The target is an exonuclease domain-containing protein from Bacillota.

Target sequence: MYDSHIFLDFEMNPIPREFTEARQMARAEIVEIGAVKLDQDYNLIDRYSRFVKPQYAPIHKRITQLTGITDADVANAEPFAEAIAAFGEWIGGGRTRIYSWSRTDQNQLFDESWLNEVELPAPLEGRWMDFQDVYTRLIGLSGANSLSLKHALGAAACTFEGEAHRAVHDAENSATLLKLVKEGRLKEQAGAVWQALHPEKHTGSSLGENSALKAYLERLEK

Starting minibinder sequence: MLTFRELMRMFRRAMRARGSRSVAKAIEYYRAFRAVYRARYGDDDDEDREARYAEALERLRRLLAR

The two are predicted to dock like this:
């Protein structure tokens, strides 16, 4: 049994191609940490929102277009090592389960921690729950590996609350889906809404882009 | 299975003990260590995960023995 549940989300900024050694370890840097803390009944009890100062490049203009994050936002932020330590302190003690919308966030944190030789706080050093995968299977899209949070909310007859692509808002909206799943209400509701909205359009992966950063990084790899 | 922290400590020791400044050698070590922690933490949690981990760990051990 877990004392608390943490649903987190990261916003990221690409590392420029000229940093060839760094890019072997991580393709991007975290520039915003967002999370919500849920109690044993999955009720929201706290929020966390912090910017992180990037070390390789200023905020790319496409990231600003997507997220609203600017160089001014990160100018006085703590660098990665301090930011992750502070995040670990906020998670706190007790038995904690970590969730993210995709494995991308865990892979990013681990790769970036390796790049910077930063030890992870204990709550973050474990196997996180990839909730995108769980949710996608529950609504009958087991072949789709890129379901967006916006579409996932729509399939549950929910609306996105707050500003899209701000990490804490993405985390909180994801936690809404988590609570719905844990209350046993998703399958009946999502099935009906899914059929009403787009019975044929949930068979592919084209709607499943996770972030502009992921698409940008994949384009650079080609 | 080795933890992320244990792997990072092993990597630091390997880099210090080799004294290498070669970019290519550092990348080779990094990729071997990354394969191990990706198999444990970042890959699909399927029936083959333990086999992938064991293979990655064996390749890492061979690399460190050179």
């Amino acid at each position: 049994m877990y004392d608390s549940h943490i649903f987190l989300d990261f916003e990221m900024n690409p590392i420029p191609r000229e940093f060839t050694e760094a890019r072997q370890m991580a393709r991007a840097e975290i520039v915003e940490i967002g999370a919500v803390k849920l109690d044993q009944d999955y009720n929201l009890i706290d929020r966390y929102s912090r910017f992180v100062k990037p070390q390789y490049a200023p905020i790319h203009k496409r990231i600003t277009q997507l997220t609203g994050i600017t160089d001014a936002d990160v100018a006085n932020a703590e660098p990665f090592a301090e930011a992750i330590a502070a995040f670990g302190e906020w998670i706190g003690g007790g038995r904690t389960r970590i969730y993210s919308w995709s494995r991308t966030d865990q892979n990013q944190l681990f790769d970036e921690s390796w790049l910077n030789e930063v030890e992870l706080p204990a709550p973050l050093e474990g196997r996180w729950m990839d909730f995108q995968d769980v949710y996608t299977r529950l609504i009958g899209l087991s072949g789709a590996n890129s379901l967006s949070l916006k579409h996932a909310l729509g399939a549950a007859a929910c609306t996105f609350e707050g500003e899209a692509h701000r990490a804490v808002h993405d985390a909180e909206n994801s936690a809404t889906l988590l609570k719905l799943v844990k209350e046993g209400r998703l399958k009946e509701q999502a099935g009906a809404v899914w059929q009403a909205l787009h019975p044929e359009k949930h068979t592919g992966s084209s709607l499943g882009e996770n972030s502009a950063l992921k698409a940008y990084l994949e384009r650079l790899e080609k | 299975m080795l933890t992320f922290r244990e792997l990072m400590r092993m990597f630091r020791r390997a880099m210090r003990a080799r004294g290498s400044r070669s970019v290519a050698k550092a990348i080779e070590y990094y990729r071997a260590f990354r394969a191990v922690y990706r198999a444990r933490y970042g890959d699909d949690d399927d029936e083959d995960r333990e086999a992938r981990y064991a293979e990655a760990l064996e390749r890492l051990r061979r690399l460190l023995a050179r």

All structures and binding outcomes here are computed, reflecting how good each interface is predicted to be, and none has been checked by experiment.

The first step, R34L in the binder's second helix, is predicted to impair binding severely. The arginine forms a salt bridge with the target's D111, whereas the leucine variant cannot be placed reliably on the target. A purely hydrophobic side chain may sit poorly beside that carboxylate, though this does not establish that the bridge itself is needed. The starting design is kept.

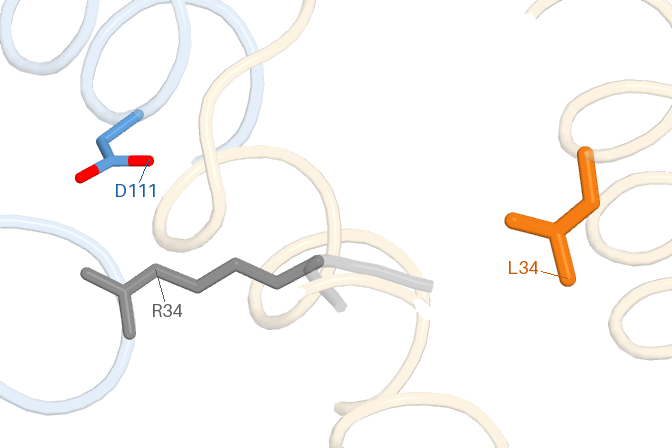
R34L beside target D111, with the variant laid onto the earlier pose, the old side chain in gray, the new one in orange and the target in blue. Each close-up shows one of several predicted models, with close polar atoms joined by dashes; the text counts only contacts that most of the models share.

R9L+I27Y is predicted to impair binding. In the starting design, R9 on the first helix only grazes target E119, while I27 on the second rests against target Q24. The variant has no dependable bound position. Tyrosine might be too bulky for the isoleucine's place, but the two replacements cannot be judged separately, and neither is retained.

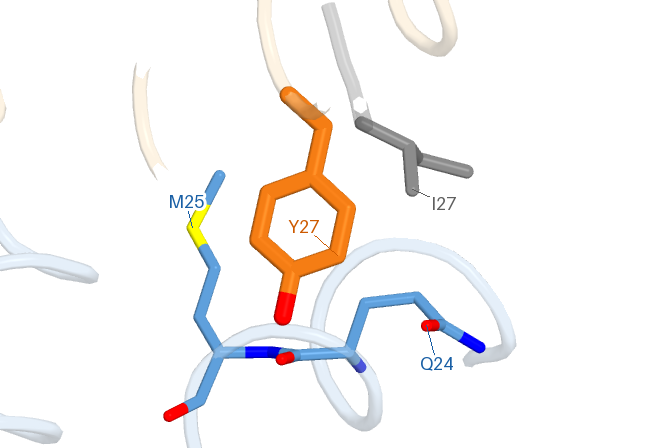
I27Y overlaid on the earlier pose, with target Q24 and M25.

With R38Y, in the second helix, binding is predicted to improve. The arginine lies against target N107 and pairs with target D111; tyrosine packs against both and hydrogen-bonds to D111, so it plausibly adds contact surface while keeping a polar partner for the acid. Elsewhere, binder D44 and D45 gain salt bridges to target R127 and R137, while binder R34 gives up its bridge to D111, which is evidently dispensable here. This becomes the best design so far.

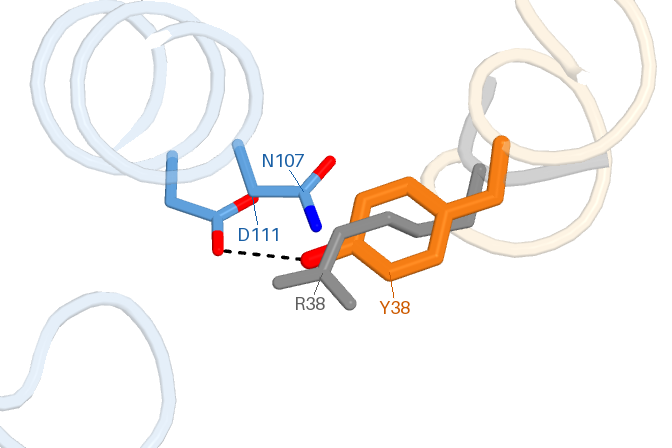
R38Y with target N107 and D111.

On that background, R31F is predicted to impair binding. From the second helix, R31 donates a hydrogen bond to target Q24, which phenylalanine cannot do, and the ring hardly reaches the glutamine. Binder R34 recovers its salt bridge, but binder R5 loses its polar links to target L120 and E125. The losses appear to outweigh the gain, and R31 stays.

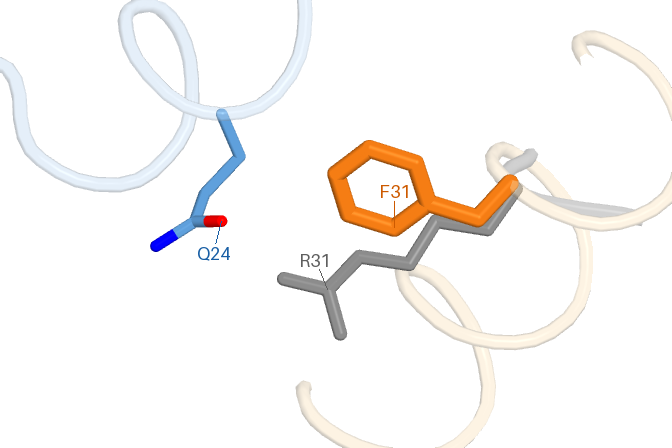
R31F with target Q24.

Next comes F11D, in the first helix, which is predicted to impair binding greatly. F11 is one of several hydrophobic binder residues gathered around the target's W114. Aspartate removes the ring and puts a charge beside the indole, where it would probably be costly to bury. No convincing complex emerges, and the replacement is dropped.

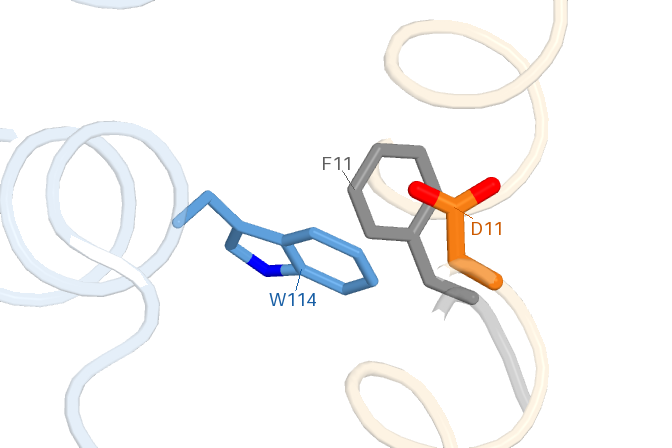
F11D superimposed on the earlier pose, next to target W114.

The pair F4I+R34K is predicted to impair binding. Near the start of the first helix, F4 spreads across target F110, S113, W114, L120 and E125, whereas isoleucine touches only E125. K34 makes a salt bridge with target D111, which R34 merely brushes in the best design so far. The binder also shifts on the target, and its R5 loses bonds to L120 and E125. Removing the broad aromatic contact is a likely cause, but the step does not isolate it, and both replacements are discarded.

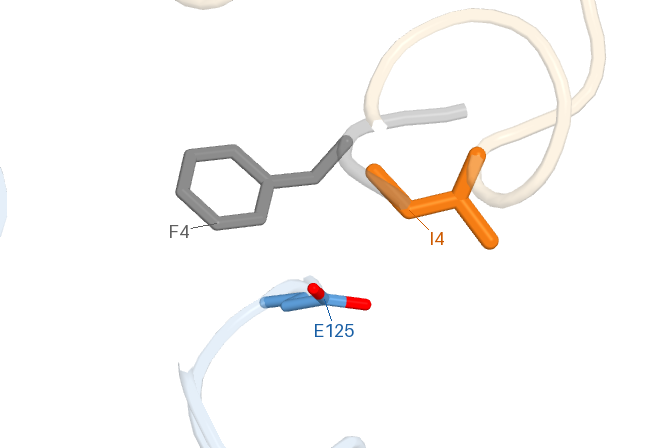
F4I and target E125, with the old binder laid onto the new pose.

R31K is predicted to impair binding sharply. The positive charge is preserved, yet where arginine hydrogen-bonds to target Q24, the lysine variant yields no trustworthy arrangement of the two proteins. Taken with R31F, this suggests that the reach and bonding geometry of the guanidinium group matter, so arginine remains. The contacts do not explain why lysine fares worse than phenylalanine.

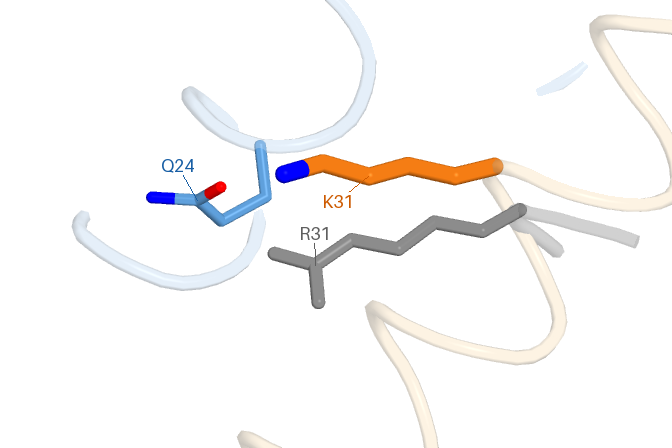
R31K with target Q24.

For F33K, also in the second helix, the prediction is a large impairment of binding. F33 leans on target W114, and with lysine there the binder finds no well-defined position. As at position 11, a charged group seems a poor substitute for an aromatic face against the tryptophan. The phenylalanine is kept.

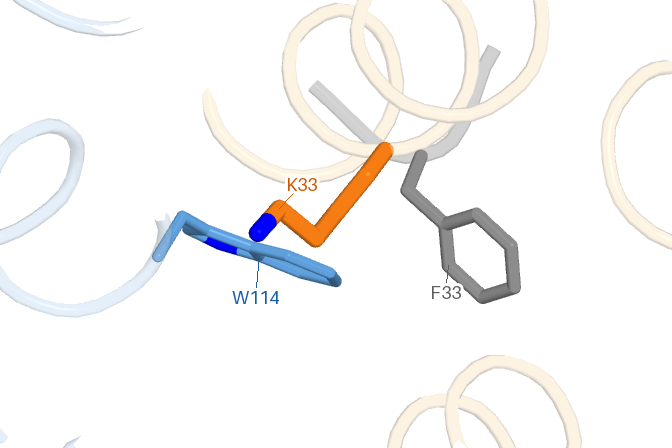
F33K laid onto the earlier pose, beside target W114.

G42A, in the loop after the second helix, is predicted to improve binding substantially. The glycine has no consistent contact in the best design so far, and alanine only skims target R127, so direct packing explains little. The neighbours do change: binder Y41 gains a hydrogen bond to target E125, and binder D43 gains one to the backbone of target D130 while escaping the like charge of D133. Farther off, binder R5 trades its bonds to target L120 and E125 for contact with E119. Alanine restricts the backbone more than glycine does and may settle the loop in a useful shape. It is carried forward along with R38Y.

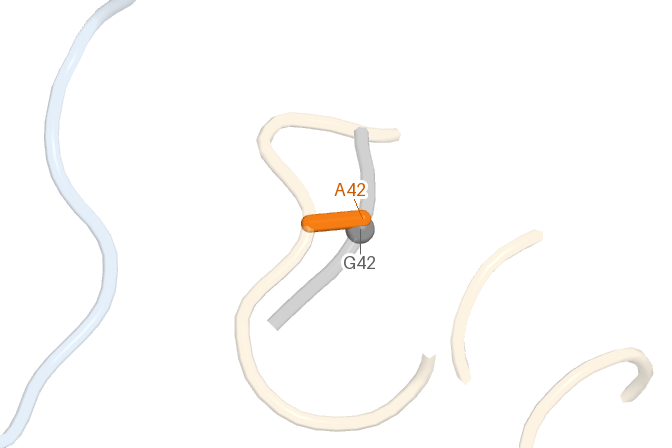
G42A, with no target residue near enough to be drawn.

The next step, A14F+Y38R, is predicted to improve binding. Position 38 returns to arginine, still against target N107, and exchanges the tyrosine's packing and hydrogen bond with target D111 for a salt bridge. Position 14, in the first helix, has no lasting contact with the target as either alanine or phenylalanine. The ring might help the binder's own helices pack, or arginine might suit the design once A42 is present, but neither replacement can take the credit alone. Both enter the best design so far.

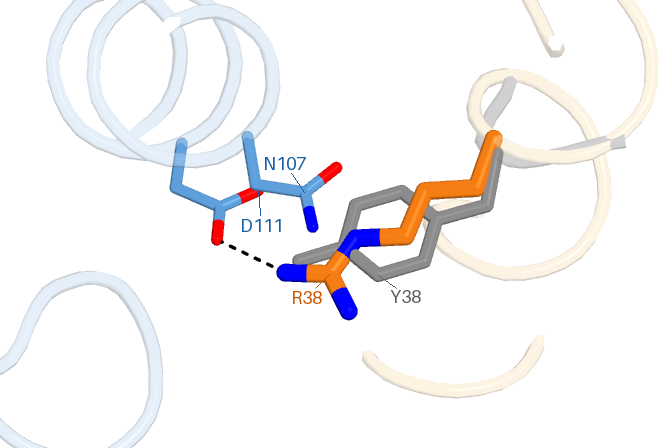
Y38R with target N107 and D111.

R9H+Y37K is predicted to impair binding heavily. Binder R9 makes no regular contact at this stage, while Y37 in the second helix lies against target F110 and W114 and offers its hydroxyl to D111. Lysine could in principle pair with that acid but cannot supply a ring, and the variant's placement is uncertain. Y37K is the likelier cause, although it is not tested alone. Neither replacement is taken up.

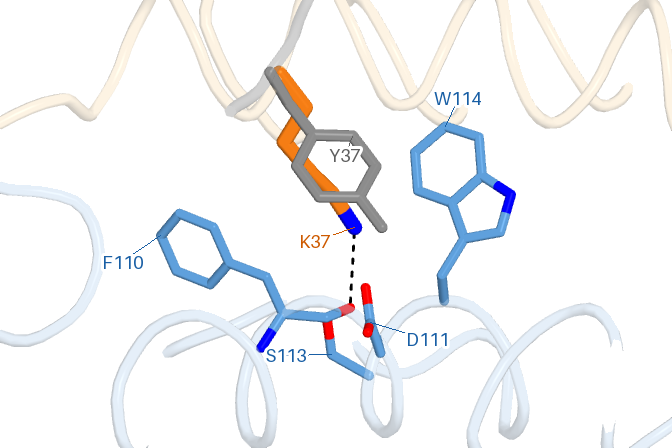
Y37K with target F110, D111, S113 and W114.

Back in the first helix, L7Y is predicted to impair binding severely. Leucine fits against target W114, and the tyrosine variant gives no reliable complex. The larger, more rigid side chain may crowd the cluster around the tryptophan or bury a hydroxyl without a partner. L7 is retained.

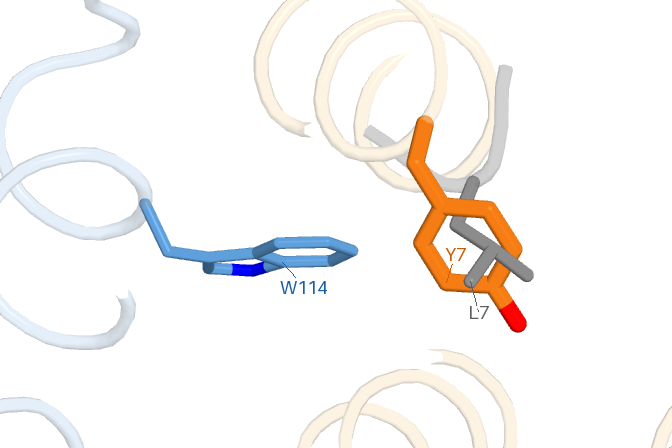
L7Y overlaid on the earlier pose, with target W114.

In the third helix, D46Y is predicted to impair binding. The aspartate forms a salt bridge with target R127, and tyrosine instead hydrogen-bonds to target R103. The adjoining binder loop adjusts: D44 swaps its backbone hydrogen bond to R127 for a salt bridge, D43 comes away from target M129, and D45 approaches the like-charged target D133. The new bonds apparently do not repay that disturbance, so D46 stays.

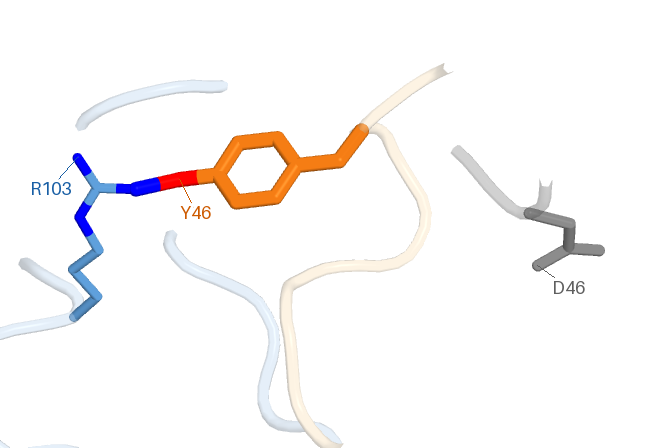
D46Y and target R103, with the old binder laid onto the new pose.

Y41V, at the end of the second helix, is predicted to impair binding by a wide margin. Tyrosine covers target F110, E125 and G126, hydrogen-bonds to E125 and has a backbone hydrogen bond with Q106; valine reaches only G126 and R127. Binder Y37 also loses its hold on target D111 and W114, although binder Y30 picks up contacts with F110 and D111. A short, branched side chain seems unable to span this surface or support the neighbouring ring, and the tyrosine is kept.

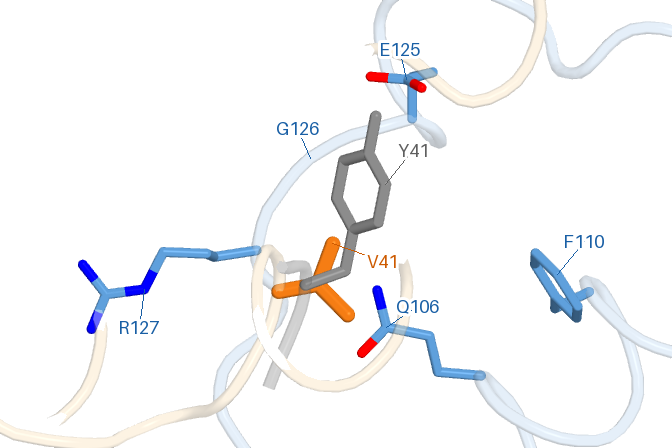
Y41V with target Q106, F110, E125, G126 and R127.

The loop replacement D43E is predicted to impair binding. Aspartate nestles against target W128 and M129 and hydrogen-bonds to the backbone of D130. Glutamate keeps the hydrogen bond and the M129 contact but leaves W128. Since the charge is the same, the extra methylene probably loosens the fit, and D43 remains.

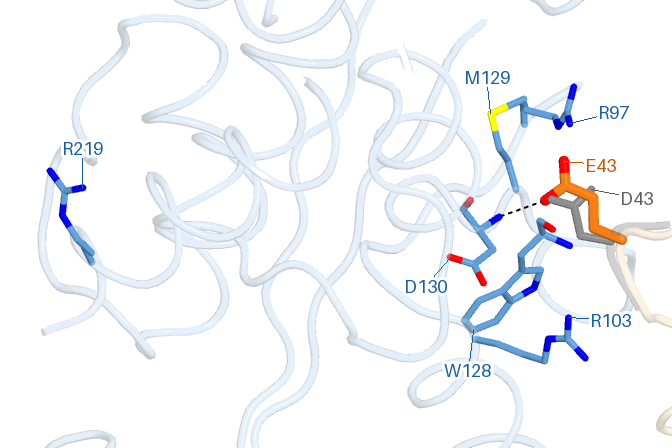
D43E with target R97, R103, W128, M129, D130 and R219.

R12E, in the first helix, is predicted to impair binding strongly. Arginine lies along target E117 and forms a salt bridge with it, while glutamate holds no stable contact, as one would expect of an acid facing an acidic loop. Distant contacts go too: binder Y41 loses its hydrogen bond to target E125, and binder D44 and D46 lose their bonds to target R127. Repulsion at one edge may unsettle the wider interface. The replacement is not kept.

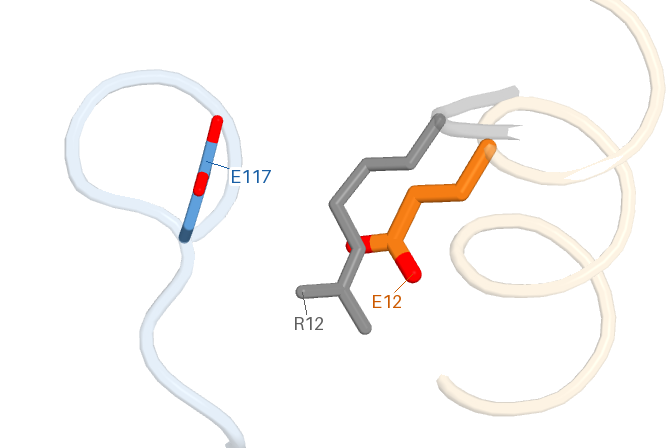
R12E with target E117.

The best design overall differs from the start by A14F+G42A, with position 38 back at its original arginine, and it is predicted to bind far better than the starting design.

Final sequence: MLTFRELMRMFRRFMRARGSRSVAKAIEYYRAFRAVYRARYADDDDEDREARYAEALERLRRLLAR

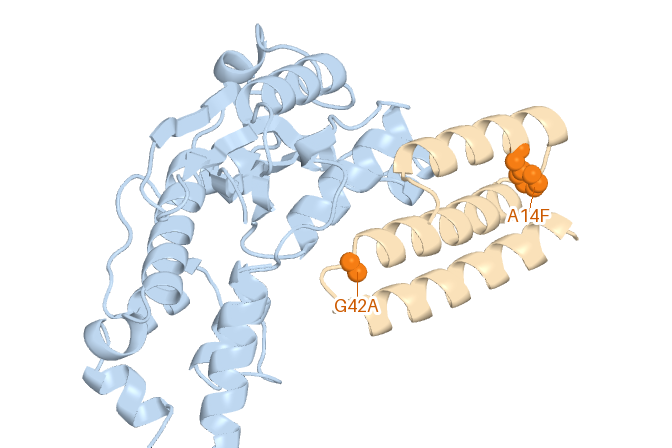
The whole final complex, with the target in pale blue, the binder in pale orange and the side chains that differ from the start as orange spheres.

The predictions favor a binder that surrounds the target's W114 and nearby F110 with closely fitted hydrophobic side chains. F4, L7, M8 and F11 supply these from the first helix, and Y30, F33, Y37 and Y41 from the second. Single replacements support phenylalanine at 11 and 33, leucine at 7 and tyrosine at 41. The case for F4 and Y37 rests on paired replacements, and that for M8 and Y30 on modelled contacts alone.

Around this core, the favored binder has arginine at 12 for target E117, arginine at 31 for target Q24, and a hydrogen-bond donor such as arginine or tyrosine at 38 for target D111. Position 34 appears to prefer a polar side chain even without a steady salt bridge. Beyond the second helix, the predictions favor alanine over glycine at 42, a short aspartate at 43 against the target's W128 to D130 stretch, and an acid at 46 for target R127. They argue against putting charge into the W114 cluster, enlarging L7, shrinking Y41 or facing target E117 with an acid, and against assuming that lysine can stand in for R31, or glutamate for D43, simply because the charge matches.